Mutations in an antibody Fv modelled against a RelE/StbE family toxin

The target was a type II toxin-antitoxin system mRNA interferase toxin of the RelE/StbE family, from Pseudomonadota.

Target sequence: MKLIWARPSAADRRAIRDYIAQENPAAALALDELFSEKALLLTKHPGIGRPGRIVGTRELVIQRNYILIYRVIGGVVRVLGLVHAARQWPPTP

Starting Fv, numbered sequentially along each chain: VH: QVQLVQSGAEVKKPGSSVKVSCKASGYTFTKAWINWVRQAPGQGLEYLGIIEPEKGKTNYNEKFKGRVTITADKSTSTAYMELSSLRSEDTAVYYCARLRHIPGLPPLGFSVWGQGTMVTVSS VL: DVVMTQSPLSLPVTLGQPASISCRSSQSLVRGKGDSDLYWFQQRPGQSPRRLIYQVSDRSSGVPDRFSGSGSGTDFTLKISRVEAEDVGVYYCMQTTKGPPTFGQGTKLEIK

Backbone model:
């Protein structure tokens, strides 16, 4: 299967990398490599994610509490977003 | 350089109030939350509460709810913690600490602390 | 609230020897497939707390690699592979996974 990072998801990936790099550049790089690895896994096992909150999407929960949001259409895995899972704390503003 | 600079030491009488300031610099004040933590002499760290500075939303440790008020002034990039009805057991160093938090990104913080403000409550 | 219990509370160590500090939570800090939001702080005498470790095992910038964090669920450990004189101080764990934030009671590290 072919893998495509949609423009918003590529932006999410860059934003996460820049954000983590302010804490630890090596950790940012390692996390970005993990995202690439897990996205590639979807090209071999596209059904391992759960049904997404948006109809027609799927979600892969990955290490460090990140979620890849993706869709599978016509032999293409399209990554639509990459987000960190919501937390109990701090409270939502 | 990201910094939190707190107001100076205070000596207060029982029953009064104290308001400690925490001035932020080196980052966009509304892009991070401010926590307050205290430490009585010879004791451990105790969490007081948090403020989100853009909307002013707060969450307090229930032990201090009703006595603690946390506020923020965006125009001066300063957070405040006010503790009322002071008792001798409120004698402590009070710290502010930054928490970076943006929806869709992990909360990452407590890497930047203020220098601490000693509050002494005595007769 | 989650109670964090540290052991030992006092830790005398010979220079150059390893040190290990345990932190146990009253509730599991497992969250999905992720690391817990579990921190380790060092507080040297007269100073503000310094973050050493975040997210169980991630070292803060400028923290020597002789400091390492590990653990999961309810049991977490800070290790110092070779204690130096500058390591004297009090060490605290803190969790924010199950808000509100709660601290362990502290472990005082001293040189024998």
């Amino acid at each position: 299967m072919k893998l495509i990072w949609a423009r918003p998801s590529a932006a999410d990936r860059r934003a996460i990398r820049d954000y983590i790099a302010q804490e630890n550049p090596a950790a940012a790089l390692a996390l970005d490599e993990l995202f690439s690895e897990k996205a590639l896994l979807l090209t071999k096992h596209p059904g391992i994610g759960r049904p997404g909150r948006i109809v027609g999407t799927r979600e892969l929960v990955i290490q460090r509490n990140y979620i890849l949001i993706y869709r599978v259409i016509g032999g293409v895995v399209r990554v639509l977003g990459l987000v960190h899972a919501a937390r109990q704390w701090p409270p939502t503003p | 350089q990201v910094q939190l600079v707190q107001s100076g030491a205070e000596v207060k009488k029982p029953g009064s109030s104290v308001k400690v300031s925490c001035k932020a610099s080196g980052y966009t004040f509304t892009k991070a939350w401010i926590n307050w933590v205290r430490q009585a002499p010879g004791q451990g760290l105790e969490y007081l509460g948090i403020i989100e500075p853009e909307k002013g939303k707060t969450n307090y440790n229930e032990k201090f709810k009703g006595r603690v008020t946390i506020t923020a002034d965006k125009s001066t990039s300063t957070a405040y913690m006010e503790l009322s009805s002071l008792r001798s057991e409120d004698t402590a160093v009070y710290y502010c600490a930054r928490l970076r938090h943006i929806p869709g990104l992990p909360p990452l913080g407590f890497s930047v602390w203020g220098q601490g403000t000693m509050v002494t409550v005595s007769s | 609230d989650v109670v964090m219990t540290q052991s030992p509370l006092s830790l005398p160590v010979t220079l150059g020897q390893p040190a290990s500090i345990s932190c146990r939570s009253s509730q599991s800090l497992v969250r999905g497939k992720g690391d817990s939001d579990l921190y380790w702080f060092q507080q040297r005498p007269g100073q503000s707390p310094r973050r050493l470790i975040y997210q169980v095992s991630d070292r803060s910038s400028g923290v020597p690699d002789r400091f390492s964090g590990s653990g999961s669920g309810t049991d977490f450990t800070l290790k110092i592979s070779r204690v130096e004189a500058e390591d004297v101080g009090v060490y605290y764990c803190m969790q924010t996974t199950k808000g509100p934030p709660t601290f362990g009671q502290g472990t005082k590290l001293e040189i024998k």

All structures and outcomes described here were predicted by computation, and none was measured in an experiment.

1. Heavy-chain L105I was predicted to be harmful relative to the starting design, which remained the baseline. Isoleucine kept leucine's contacts with target I16 and Y19 and added A15, but the adjacent heavy-chain P106 lost its packing against target Y19. Branching close to the backbone may have disturbed this part of CDR-H3.

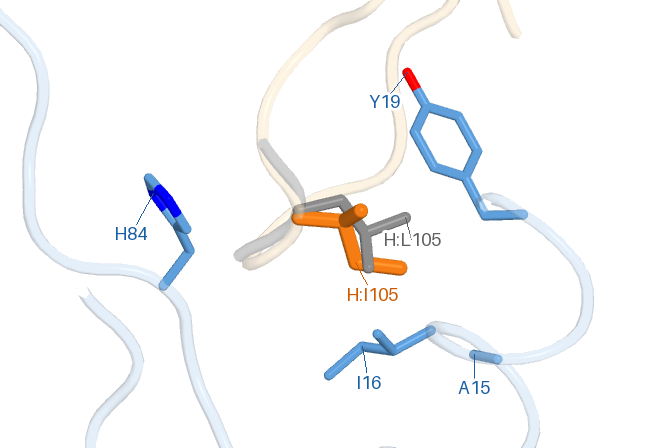
Heavy-chain L105I beside target A15, I16, Y19 and H84, with the old side chain gray, the new one orange and the target's residues blue. Here and below, any dashes link polar atoms that lie close in one sampled model; only those that persist from model to model count as bonds in the text.

2. Heavy-chain E52A/G104E with light-chain D35E reduced predicted binding and was discarded. Heavy-chain A52 no longer reached target P93, although E104 preserved the backbone hydrogen bond with target H84. The longer light-chain E35 lost the salt bridge to target R64, and that between light-chain D37 and target R87 also disappeared. No single mutation could be blamed.

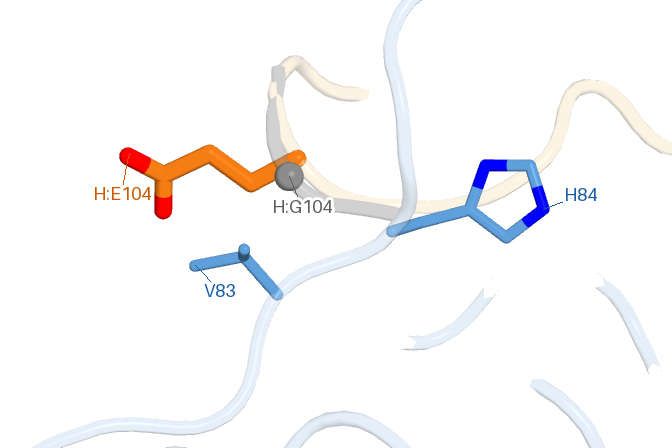
Heavy-chain G104E with target V83 and H84.

3. Light-chain G99Y, in CDR-L3, was computed to be unfavorable and was not kept. Where glycine had only grazed the target, tyrosine lay against W89, P90 and P91. However, heavy-chain W33 and E52 lost target P93, and heavy-chain K57 lost its hydrogen bond to the target T92 backbone, suggesting that the new packing came at the expense of the toxin's C-terminal tip.

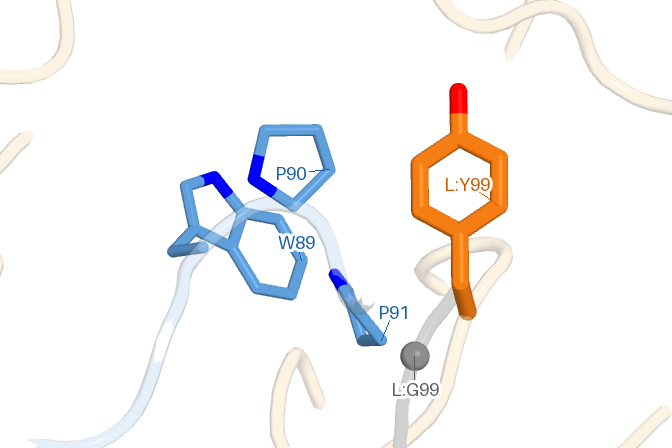
Light-chain G99Y with target W89, P90 and P91, the old binder superimposed on the new pose.

4. Heavy-chain I102L/L105F with light-chain T96V improved predicted binding and became the baseline. Heavy-chain F105 spread across target A15, I16 and Y19, a helical surface plausibly suited to a broad nonpolar ring, while heavy-chain L102 stayed peripheral. Light-chain V96 rested against target W89, as the similarly shaped threonine had. The trial did not separate their contributions.

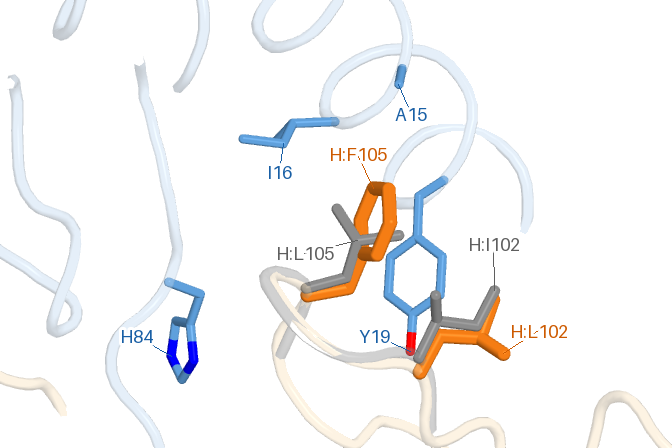
Heavy-chain I102L/L105F with target A15, I16, Y19 and H84.

5. Heavy-chain P106V/P107S with light-chain S60T was predicted to be very harmful and was rejected. The CDR-H3 prolines had packed against target Y19, Y66, H84, R87 and P90. Of that packing only H84 remained, although both replacements reached target Q88. Light-chain T60 lost only a faint contact with target E23, so poorer CDR-H3 packing seemed the likelier cause.

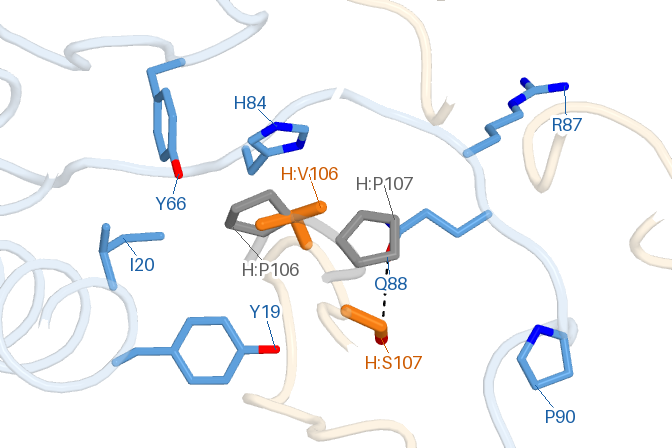
Heavy-chain P106V/P107S among target Y19, Y66, H84, R87, Q88 and P90.

6. With heavy-chain G104R, the Fv was predicted to bind more weakly, and the baseline stood. Glycine's backbone hydrogen bond with target H84 disappeared, and arginine merely brushed target D12 and H84. The loop may depend here on glycine's small size or conformational freedom.

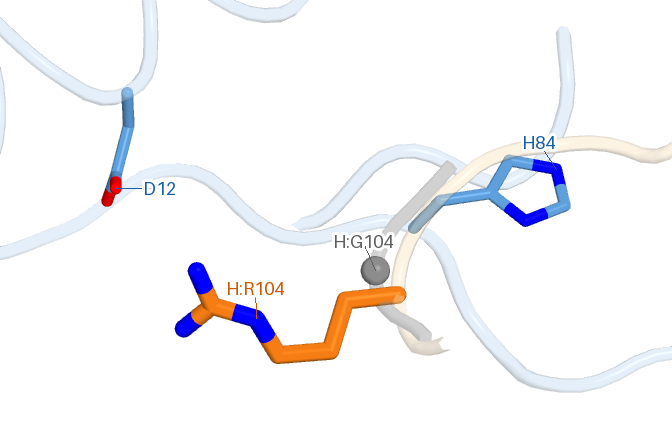
Heavy-chain G104R with target D12 and H84.

7. Heavy-chain P107L was predicted to be helpful and was carried forward. Leucine kept the contact with target R87 and exchanged P90 for W89. In CDR-H2, heavy-chain N59 gained a hydrogen bond to target W89, and heavy-chain E52 and K55 met target P93. The longer nonpolar side chain may have seated the toxin's tail better against the heavy chain.

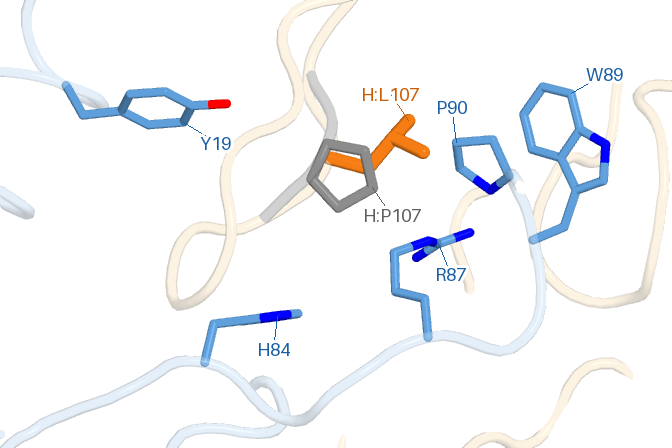
Heavy-chain P107L with target R87, W89 and P90.

8. Predicted binding was essentially unchanged by heavy-chain F105L with light-chain R31Y/K33N, and the baseline was retained. Heavy-chain L105 gave up target A15. In CDR-L1, Y31 removed a positive charge near target R87 and hydrogen-bonded to that residue, while N33 traded a backbone hydrogen bond with target R64 for a side-chain bond to target R50. Gains and losses may have cancelled.

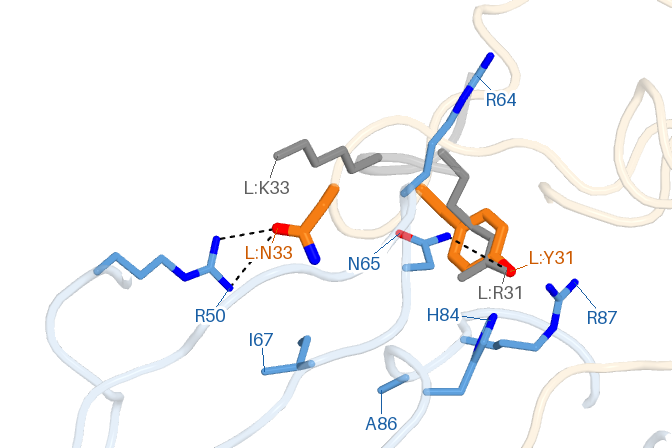
Light-chain R31Y/K33N with target R50, R64, N65, H84 and R87.

9. Light-chain R31P was predicted to be harmless, though it was not adopted. Proline lost arginine's contacts with target N65 and R87, and the salt bridge from light-chain D35 to target R64 also went. Either relief of the repulsion with target R87 compensated, or these contacts contributed little.

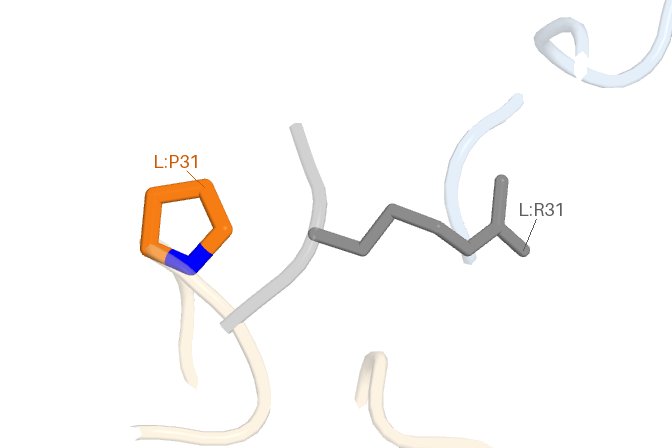
Light-chain R31P, the old binder superimposed on the new pose, with no target residue near enough to draw.

10. Heavy-chain L102W reduced predicted binding and was dropped. Like leucine, tryptophan only skimmed target Y19, so its bulk bought no further packing. Heavy-chain N59 lost its hydrogen bond to target W89, and heavy-chain H101 its contact with target R87, which suggested an indirect cost.

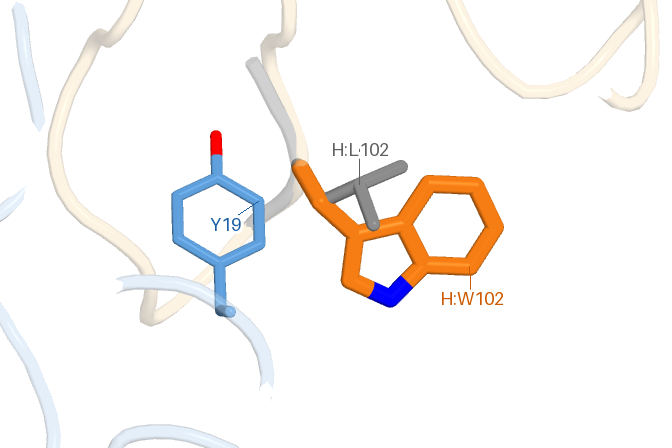
Heavy-chain L102W beside target Y19.

11. Heavy-chain L108N with light-chain K33T/G34W was computed to be strongly unfavorable and was rejected. The variant could not be placed reliably on the target, so its contacts offered no explanation. In the baseline, heavy-chain L108 had covered target Y19, I20 and E23, while the light-chain K33 and G34 backbones bonded to target N65. Lost nonpolar packing and crowding in CDR-L1 were both plausible causes.

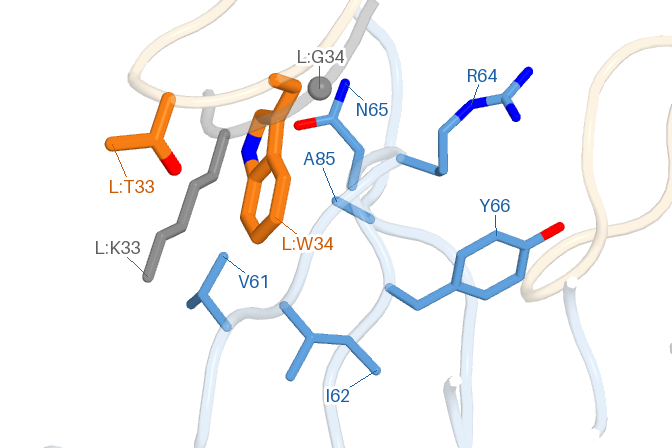
Light-chain K33T/G34W superimposed on the earlier design's pose, near target V61, R64 and N65.

12. Light-chain G99Y, repeated on the current baseline, left predicted binding about the same and was not retained. Tyrosine again met target W89, P90 and P91, and heavy-chain W33 and E52 again lost target P93. This time heavy-chain I50 and N59 gained contacts with target P90, perhaps offsetting the cost seen in trial 3.

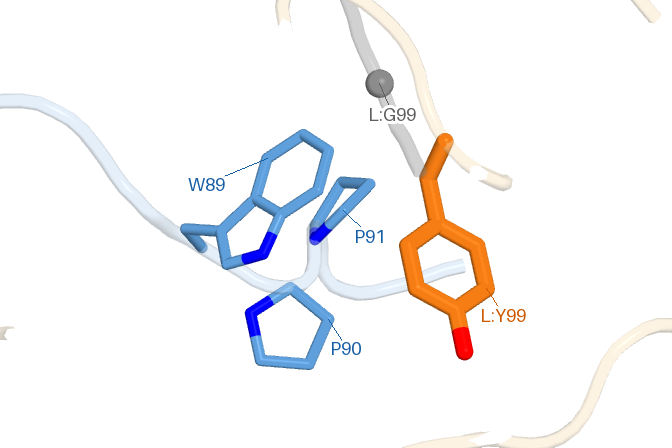
Light-chain G99Y with target W89, P90 and P91.

13. The Fv carrying heavy-chain G104Q and light-chain R31G/D37E was predicted to bind far more weakly and was set aside. Heavy-chain Q104 kept the backbone bond with target H84, but neither new light-chain residue held a stable contact. Because losing the light-chain R31 contacts had been tolerated in trial 9, suspicion fell more on the broken salt bridge from light-chain D37 to target R87, or on the replaced heavy-chain glycine.

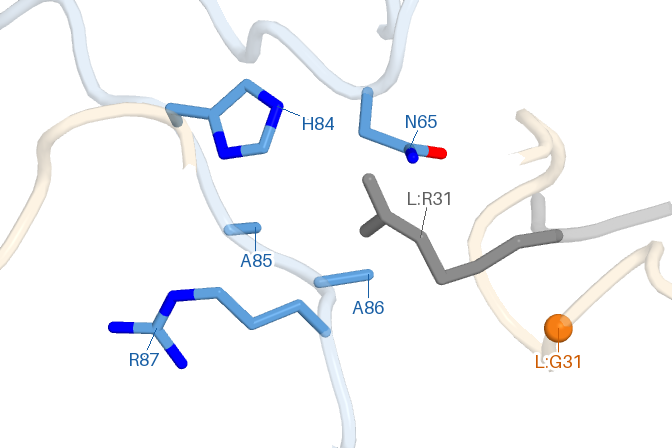
Light-chain R31G with target N65, H84 and R87.

14. Heavy-chain F105Q sharply reduced predicted binding, so phenylalanine stayed. Glutamine still touched target I16 and Y19 but not A15, and heavy-chain N59 and L99 lost interactions with target W89. Leucine had also missed target A15 in trial 8 without a net penalty, so placing a polar amide on this nonpolar surface was probably the greater problem.

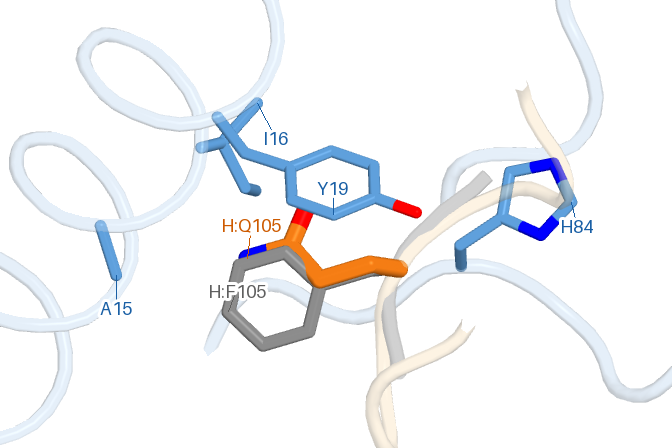
Heavy-chain F105Q with target A15, I16, Y19 and H84.

15. Light-chain V96W was computed to be highly unfavorable and was discarded. Tryptophan reached target P90 as well as W89 but lost valine's backbone hydrogen bond to target R87. The CDR-H2 contacts gained in trial 7 also vanished, as though the large ring had displaced the toxin's tail.

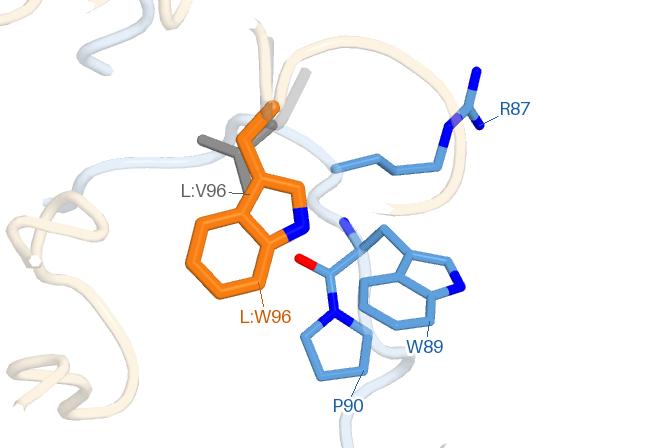
Light-chain V96W with target R87, W89 and P90.

16. With heavy-chain L108F, the Fv was predicted to bind more tightly, and the mutation was kept. Phenylalanine contacted target Y19, I20 and E23, just as leucine had, and heavy-chain L102 settled against target Y19. Although heavy-chain P106 lost its backbone hydrogen bond to that tyrosine, the larger ring may have covered the helix more fully.

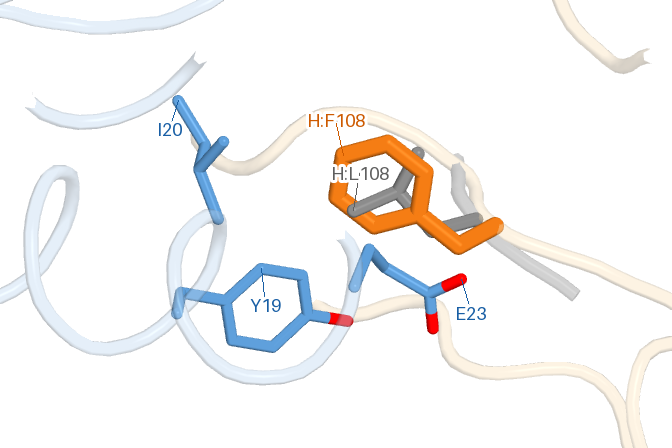
Heavy-chain L108F with target Y19, I20 and E23.

The best design overall combined heavy-chain I102L/L105F/P107L/L108F with light-chain T96V. Its interface was modelled with confidence, and its predicted binding was much improved over the start.

Final Fv: VH: QVQLVQSGAEVKKPGSSVKVSCKASGYTFTKAWINWVRQAPGQGLEYLGIIEPEKGKTNYNEKFKGRVTITADKSTSTAYMELSSLRSEDTAVYYCARLRHLPGFPLFGFSVWGQGTMVTVSS VL: DVVMTQSPLSLPVTLGQPASISCRSSQSLVRGKGDSDLYWFQQRPGQSPRRLIYQVSDRSSGVPDRFSGSGSGTDFTLKISRVEAEDVGVYYCMQVTKGPPTFGQGTKLEIK

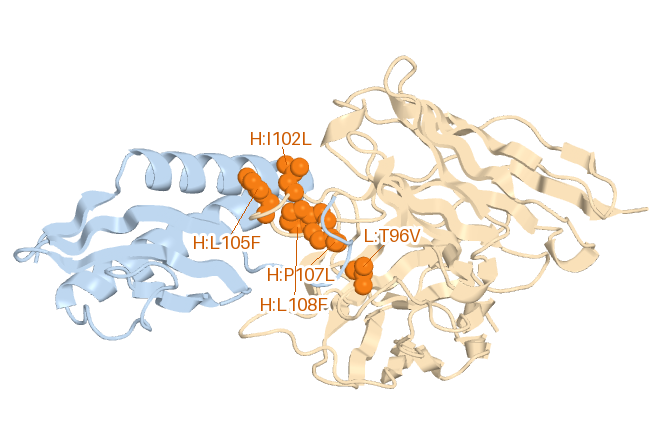
The final complex, with the target pale blue, the binder pale orange and the side chains that differ from the start as orange spheres.

Against this target, the predictions favored nonpolar CDR-H3 packing on two surfaces. The helix around target Y19 was best served by phenylalanine at heavy-chain 108 and by phenylalanine, or possibly leucine, at 105, where isoleucine and especially glutamine were unfavorable. The tail around target R87 and W89 preferred leucine at heavy-chain 107 and a compact residue such as valine at light-chain 96, with CDR-H2 holding the tail's far end. The predictions also favored keeping heavy-chain G104 and, on the weaker evidence of combined mutations, heavy-chain P106, light-chain G34 and the salt bridge from light-chain D37 to target R87. Light-chain 31 was more permissive. They argued against polar replacements in the nonpolar stretch of CDR-H3 and against tryptophan at heavy-chain 102 or light-chain 96, and showed no benefit from tyrosine at light-chain 99, where new contacts came with the loss of existing ones.